Researcher: What is the starting design, and how does it sit?

Modeller: It is an antibody Fv against the GST C-terminal domain of valine--tRNA ligase from Takifugu rubripes. The structures and binding effects are all computed estimates, untested by experiment.

Researcher: Here is the target: NAKQQSQVWQWLSFADNELTPVSCAVVFPLMGMTGLDKKIQQNSRVELMRVLKVLDQALEPRTFLVGESITLADMAVAMAVLLPFKYVLEPSDRNVLMNVTRWFTTCINQPEFLKVLGKISLCEKMVPV

And the Fv: VH: QVQLVQSGAEVKKPGSSVKVSCKASGGSFLGAVVSWVRQAPGQGLEWMGSIFPFMDLANYAQKFQGRVTITADESTSTAYMELSSLRSEDTAVYYCARHDNFGFIHWGQGTLVTVSS VL: DIQMTQSPSSVSASVGDRVTITCRASQGVGKLLNWYQQKPGKAPKLLIYASSSLVSGVPSRFSGSGSGTDFTLTISSLQPEDFATYYCQQIYDGHTFGQGTKVEIK

Modeller: Numbering is sequential along each chain; H: and L: mark the heavy and light chains, and target residues have no prefix. CDR-H2 covers a hydrophobic patch around Phe28, Met31 and Met33. CDR-L3 hydrogen-bonds to the backbone of Met31, Gly32 and Leu36. CDR-H1 reaches Lys86, Tyr87 and Leu117, while CDR-H3 and CDR-L1 meet Val127.

Researcher: Take H:N59W, H:N101Y, L:I91E and L:D93G. H:Asn59 and L:Ile91 hydrogen-bond to Gly32's backbone, H:Asn101 rests on Tyr87, and L:Asp93 grazes Gly32 and Gly35.

Modeller: This mutant underperforms badly in silico, with no reliable pose. Added bulk and charge may disturb the bonds around Gly32.

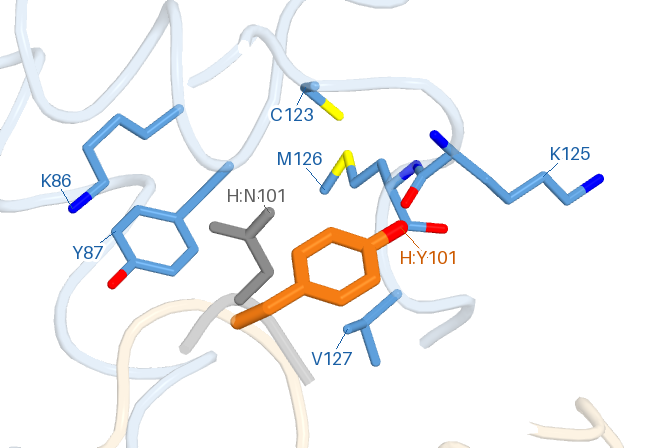
H:N101Y near Tyr87 and Lys86, overlaid on the parent's pose, with the old side chain gray, the new orange and the target blue. Only one of the repeated predictions is pictured each time, with dashes for its possible hydrogen bonds; the text counts only contacts that most of the models share.

Researcher: What about H:S28V, H:F54R, H:D100F and H:F102I? H:Ser28 bonds to Val116's backbone, H:Phe54 touches Met79, H:Asp100 brushes Tyr87, and H:Phe102 meets Val127.

Modeller: Predicted affinity decreases sharply, and the placement is uncertain. Arginine probably suits the greasy Met79 surface poorly, though any of the swaps could contribute.

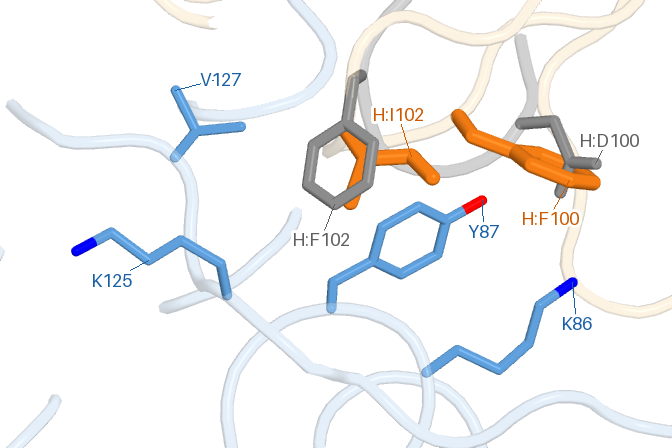
H:F102I and H:D100F near Tyr87 and Val127, overlaid on the parent's pose.

Researcher: And H:V33T, L:Y92F and L:G94S? H:Val33 lies against Met31 and Met33, L:Tyr92 packs against Leu36 and bonds to its backbone, and L:Gly94 bonds to Gly32, backbone to backbone.

Modeller: They are predicted to be very damaging, leaving no dependable pose. Small changes may matter here: threonine brings a hydroxyl to the methionines, phenylalanine removes one near Leu36, and serine restricts the loop.

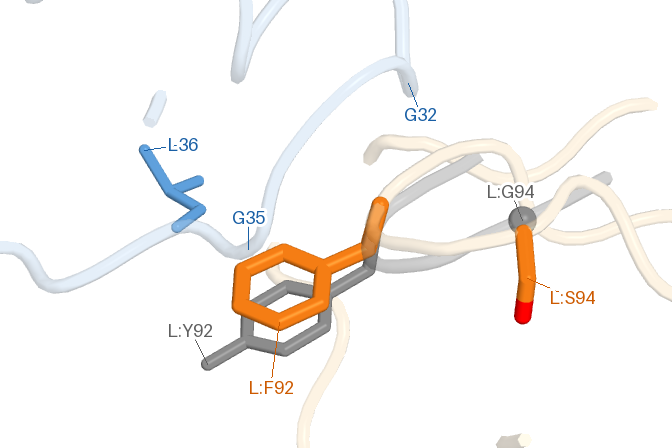
L:Y92F and L:G94S beside Gly32, Gly35 and Leu36.

Researcher: Consider H:A32P, H:F102Y and L:L32I. H:Ala32 skims Lys86 and Tyr87; H:Phe102 and L:Leu32 both contact Val127.

Modeller: By the model, this mutant is far less likely to bind. Without a trustworthy pose, I can only suspect a poorer fit around Val127 or a loop distorted by proline.

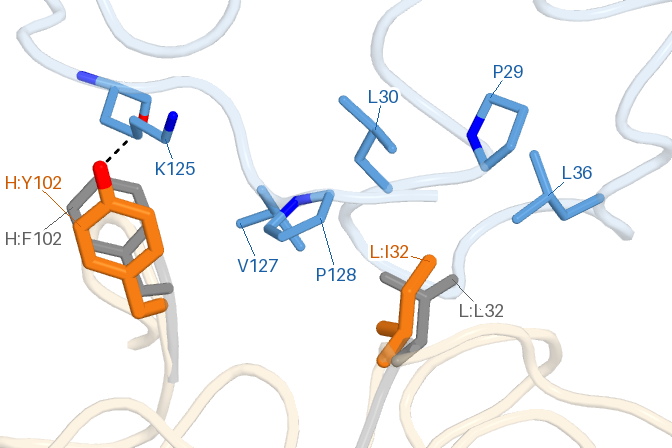
H:F102Y and L:L32I around Val127 and Pro128.

Researcher: How about H:G31R, H:F54D, L:A50I and L:G94E? H:Gly31's backbone bonds to Lys86 and Tyr87, and L:Ala50 grazes Val127 and Pro128. H:Phe54 and L:Gly94 hold Met79 and Gly32.

Modeller: Predicted affinity decreases steeply, and no clear pose emerges. Charges replace a hydrophobic contact and two closely placed glycines, which is plausibly costly.

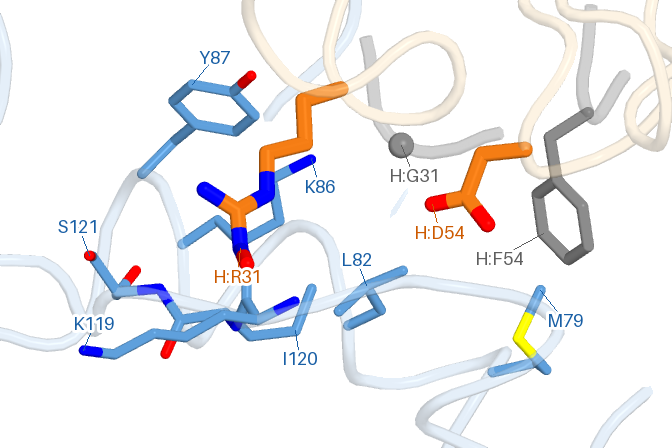
H:G31R and H:F54D near Met79, Leu82 and Lys86.

Researcher: Suppose H:G31K, L:Y92I and L:D93Q, at the contacts with Lys86 and Tyr87, Leu36, and Gly32 and Gly35, respectively?

Modeller: It underperforms heavily in silico, with its pose unresolved. Lysine may repel Lys86, and isoleucine has no side-chain donor for Leu36.

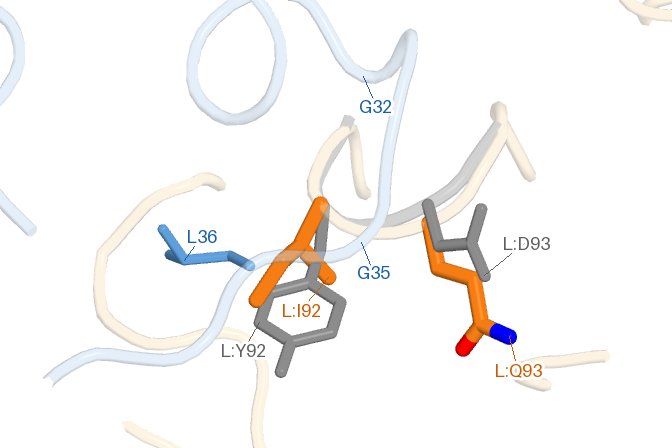
L:Y92I and L:D93Q beside Gly35 and Leu36, overlaid on the parent's pose.

Researcher: What of H:S50H and H:A58P? H:Ser50 sits against Met33, which H:Ala58 hardly touches.

Modeller: The pair is predicted to be severely damaging, and has no credible pose. Histidine might crowd Met33, or proline might bend the strand.

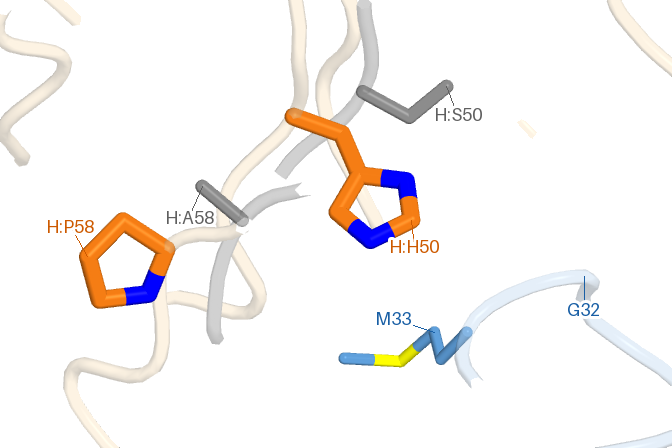
H:S50H and H:A58P near Gly32 and Met33.

Researcher: Take H:S28T, H:G31P and H:A32Y. H:Ser28 bonds to Val116, H:Gly31 bonds to Lys86 and Tyr87, and H:Ala32 skims that pair.

Modeller: This mutant outperforms the parent in silico and replaces it. H:Thr28 trades the Val116 bond for packing on Leu117. H:Pro31 nestles against Leu82 and Leu117, keeping the Tyr87 bond, and H:Tyr32 leans on Lys86. H:Phe52 also gains Met33, and H:Phe54 gains Leu82 and Leu83. Broader nonpolar contact probably helps, with the credit shared.

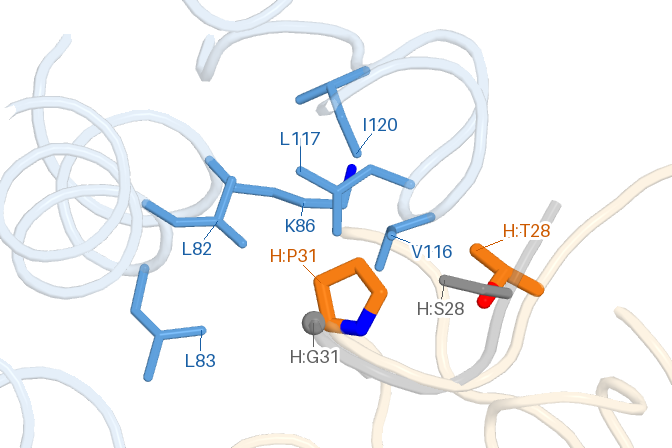
H:G31P and H:S28T beside Leu82, Val116 and Leu117.

Researcher: And H:P31E, L:K31L and L:A50P? H:Pro31 holds Leu82, Leu117 and Tyr87; in this parent, L:Lys31 touches Val129 and L:Ala50 touches Pro128.

Modeller: Predicted affinity decreases greatly. H:Glu31 keeps only Leu82, while L:Leu31 shifts to Pro128 and L:Pro50 to Val127. H:Tyr32 and H:Asn59 gain hydrogen bonds, but H:Leu30 loses Leu117 and H:Phe52 loses Met33. New bonds apparently cannot repay the lost packing.

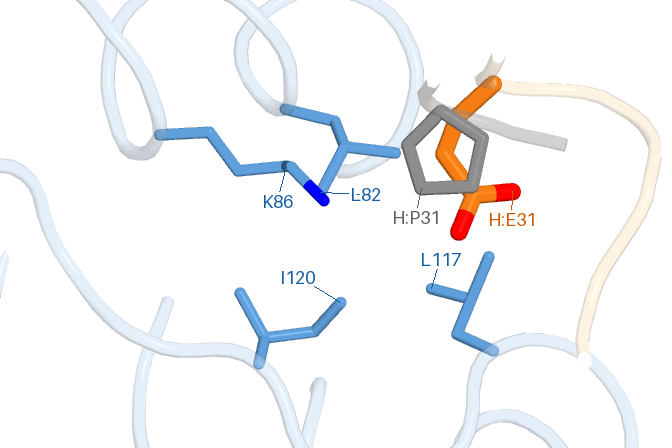
H:P31E among Leu82, Lys86 and Leu117.

Researcher: What about H:F52Y with L:A50M? H:Phe52 sits among Phe28, Met31, Met33 and Leu83; L:Ala50 meets Pro128.

Modeller: The model finds binding much less likely and settles on no firm pose. A hydroxyl may be unwelcome in that oily patch, or methionine too large beside Pro128.

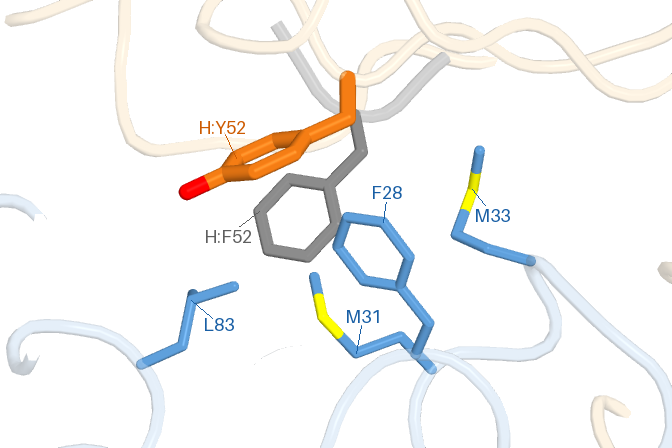
H:F52Y amid Phe28, Met31, Met33 and Leu83.

Researcher: Consider H:M55F and H:H99M. H:Met55 contacts Cys24 and Phe28, and H:His99 just brushes Met31 and Tyr87.

Modeller: These are predicted to be advantageous, giving a new parent. H:Phe55 keeps both contacts and adds Leu83, H:Met99 packs against Met31, and H:Phe102 gains Met31, Tyr87 and Val127. H:Phe54 loses Leu82 and Leu83, and H:Asn101 loses a bond to Lys86. Fuller hydrophobic cover around Met31 and Phe28 likely outweighs that.

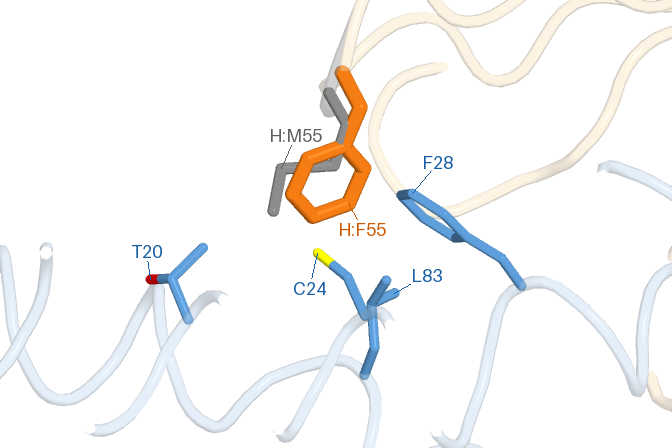
H:M55F beside Cys24, Phe28 and Leu83.

Researcher: How about H:F52L, H:D100E, H:N101K and L:D93N? H:Phe52 now touches Phe28, Met33 and Leu83, H:Asp100 grazes Lys86, H:Asn101 grazes Tyr87, and L:Asp93 rests on Gly35.

Modeller: Predicted affinity increases, so this becomes the parent. H:Leu52 fits against Phe28 and Met31, and H:Lys101 bonds to Tyr87 through its backbone. H:Glu100 skims Ser121, L:Asn93 stays on Gly35, and H:Phe102 loses Met31. The new bond may help, but the contacts don't clearly explain the gain.

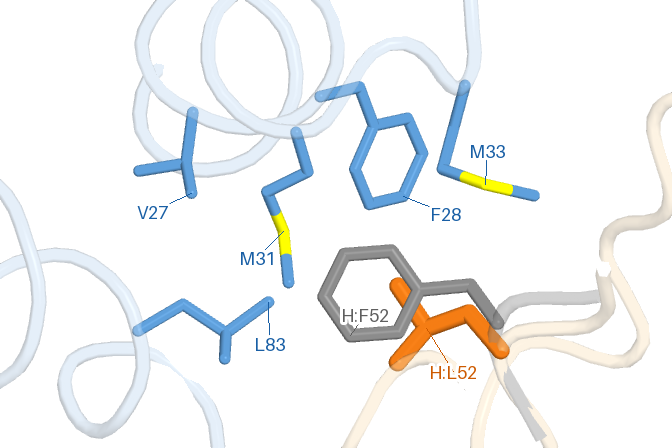
H:F52L near Phe28, Met31 and Met33.

Researcher: And H:Y32N with L:H95D? H:Tyr32 lightly touches Lys86, Lys119 and Ile120; L:His95 bonds to Met31's backbone.

Modeller: In silico, it underperforms by a wide margin. H:Asn32 bonds to Lys86, but L:Asp95 loses the Met31 bond and H:Pro31 slips off Leu117. Aspartate cannot normally donate to a backbone carbonyl, which may explain part of it.

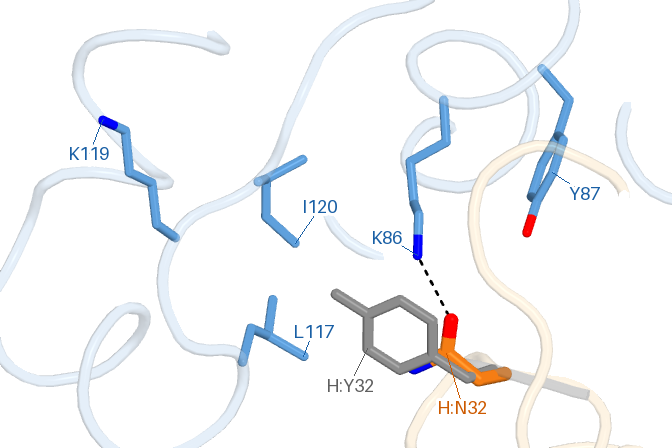
H:Y32N near Lys86, Lys119 and Ile120.

Researcher: Suppose H:L30T, H:V33W and H:A58I? H:Leu30 brushes Val116, H:Val33 contacts Met31 and Met33, and H:Ala58 grazes Met33.

Modeller: This mutant is far less likely to bind, by the model, and its pose is unreliable. Tryptophan may overfill a space suited to valine.

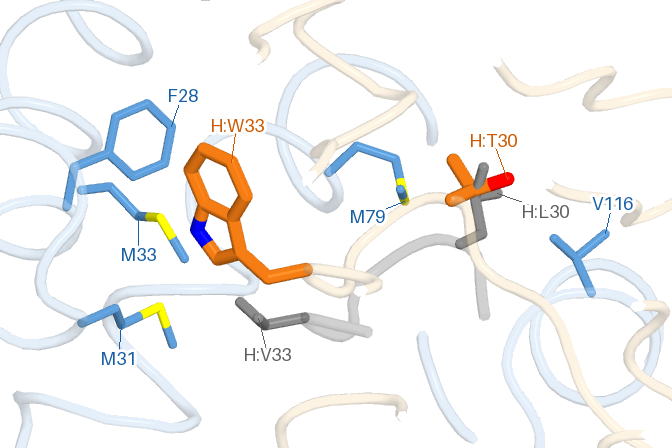
H:V33W and H:L30T with Met31, Met33 and Val116.

Researcher: What of H:I51M and H:L52I? H:Ile51 skims Met33, and H:Leu52 lies against Phe28 and Met31.

Modeller: They are predicted to be tolerated, with little change, so the parent stays. H:Met51 still only skims Met33, while H:Ile52 keeps both contacts and adds Met33. Either branched hydrophobic side chain seems to fit.

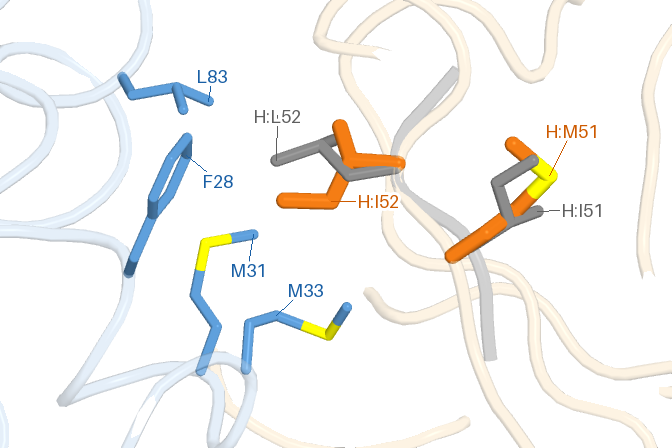
H:L52I and H:I51M near Phe28, Met31 and Met33.

Researcher: Which design is best overall?

Modeller: The one carrying H:S28T, H:G31P, H:A32Y, H:F52L, H:M55F, H:H99M, H:D100E, H:N101K and L:D93N. It far outperforms the start in silico, with a confidently modelled interface.

Its sequence is: VH: QVQLVQSGAEVKKPGSSVKVSCKASGGTFLPYVVSWVRQAPGQGLEWMGSILPFFDLANYAQKFQGRVTITADESTSTAYMELSSLRSEDTAVYYCARMEKFGFIHWGQGTLVTVSS VL: DIQMTQSPSSVSASVGDRVTITCRASQGVGKLLNWYQQKPGKAPKLLIYASSSLVSGVPSRFSGSGSGTDFTLTISSLQPEDFATYYCQQIYNGHTFGQGTKVEIK

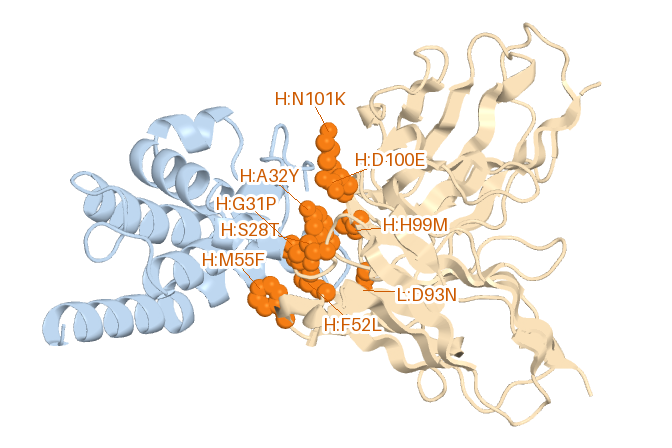
The final complex, target pale blue and binder pale orange, with changed side chains as orange spheres.

Researcher: What does this target want from a binder?

Modeller: The predictions favor well-fitted hydrophobic cover. Around Phe28, Met31 and Met33, that means H:Val33, leucine or isoleucine at H:52, H:Phe55, H:Leu57 and H:Met99, with a small H:Ser50. H:Phe54 covers Met79, H:Thr28 and H:Pro31 cover Leu117, and H:Phe102 and L:Leu32 meet Val127.

They also favor keeping the hydrogen bonds from H:Asn59, L:Ile91, L:Tyr92, L:Gly94 and L:His95 to the target backbone between Met31 and Leu36, and from H:Lys101's backbone to Tyr87.

They disfavor charge at H:31, H:54, L:91, L:94 and L:95, bulk at H:33 and H:50, and added hydroxyls in the hydrophobic patch. Every swap comes in a group, so these individual preferences remain inferences.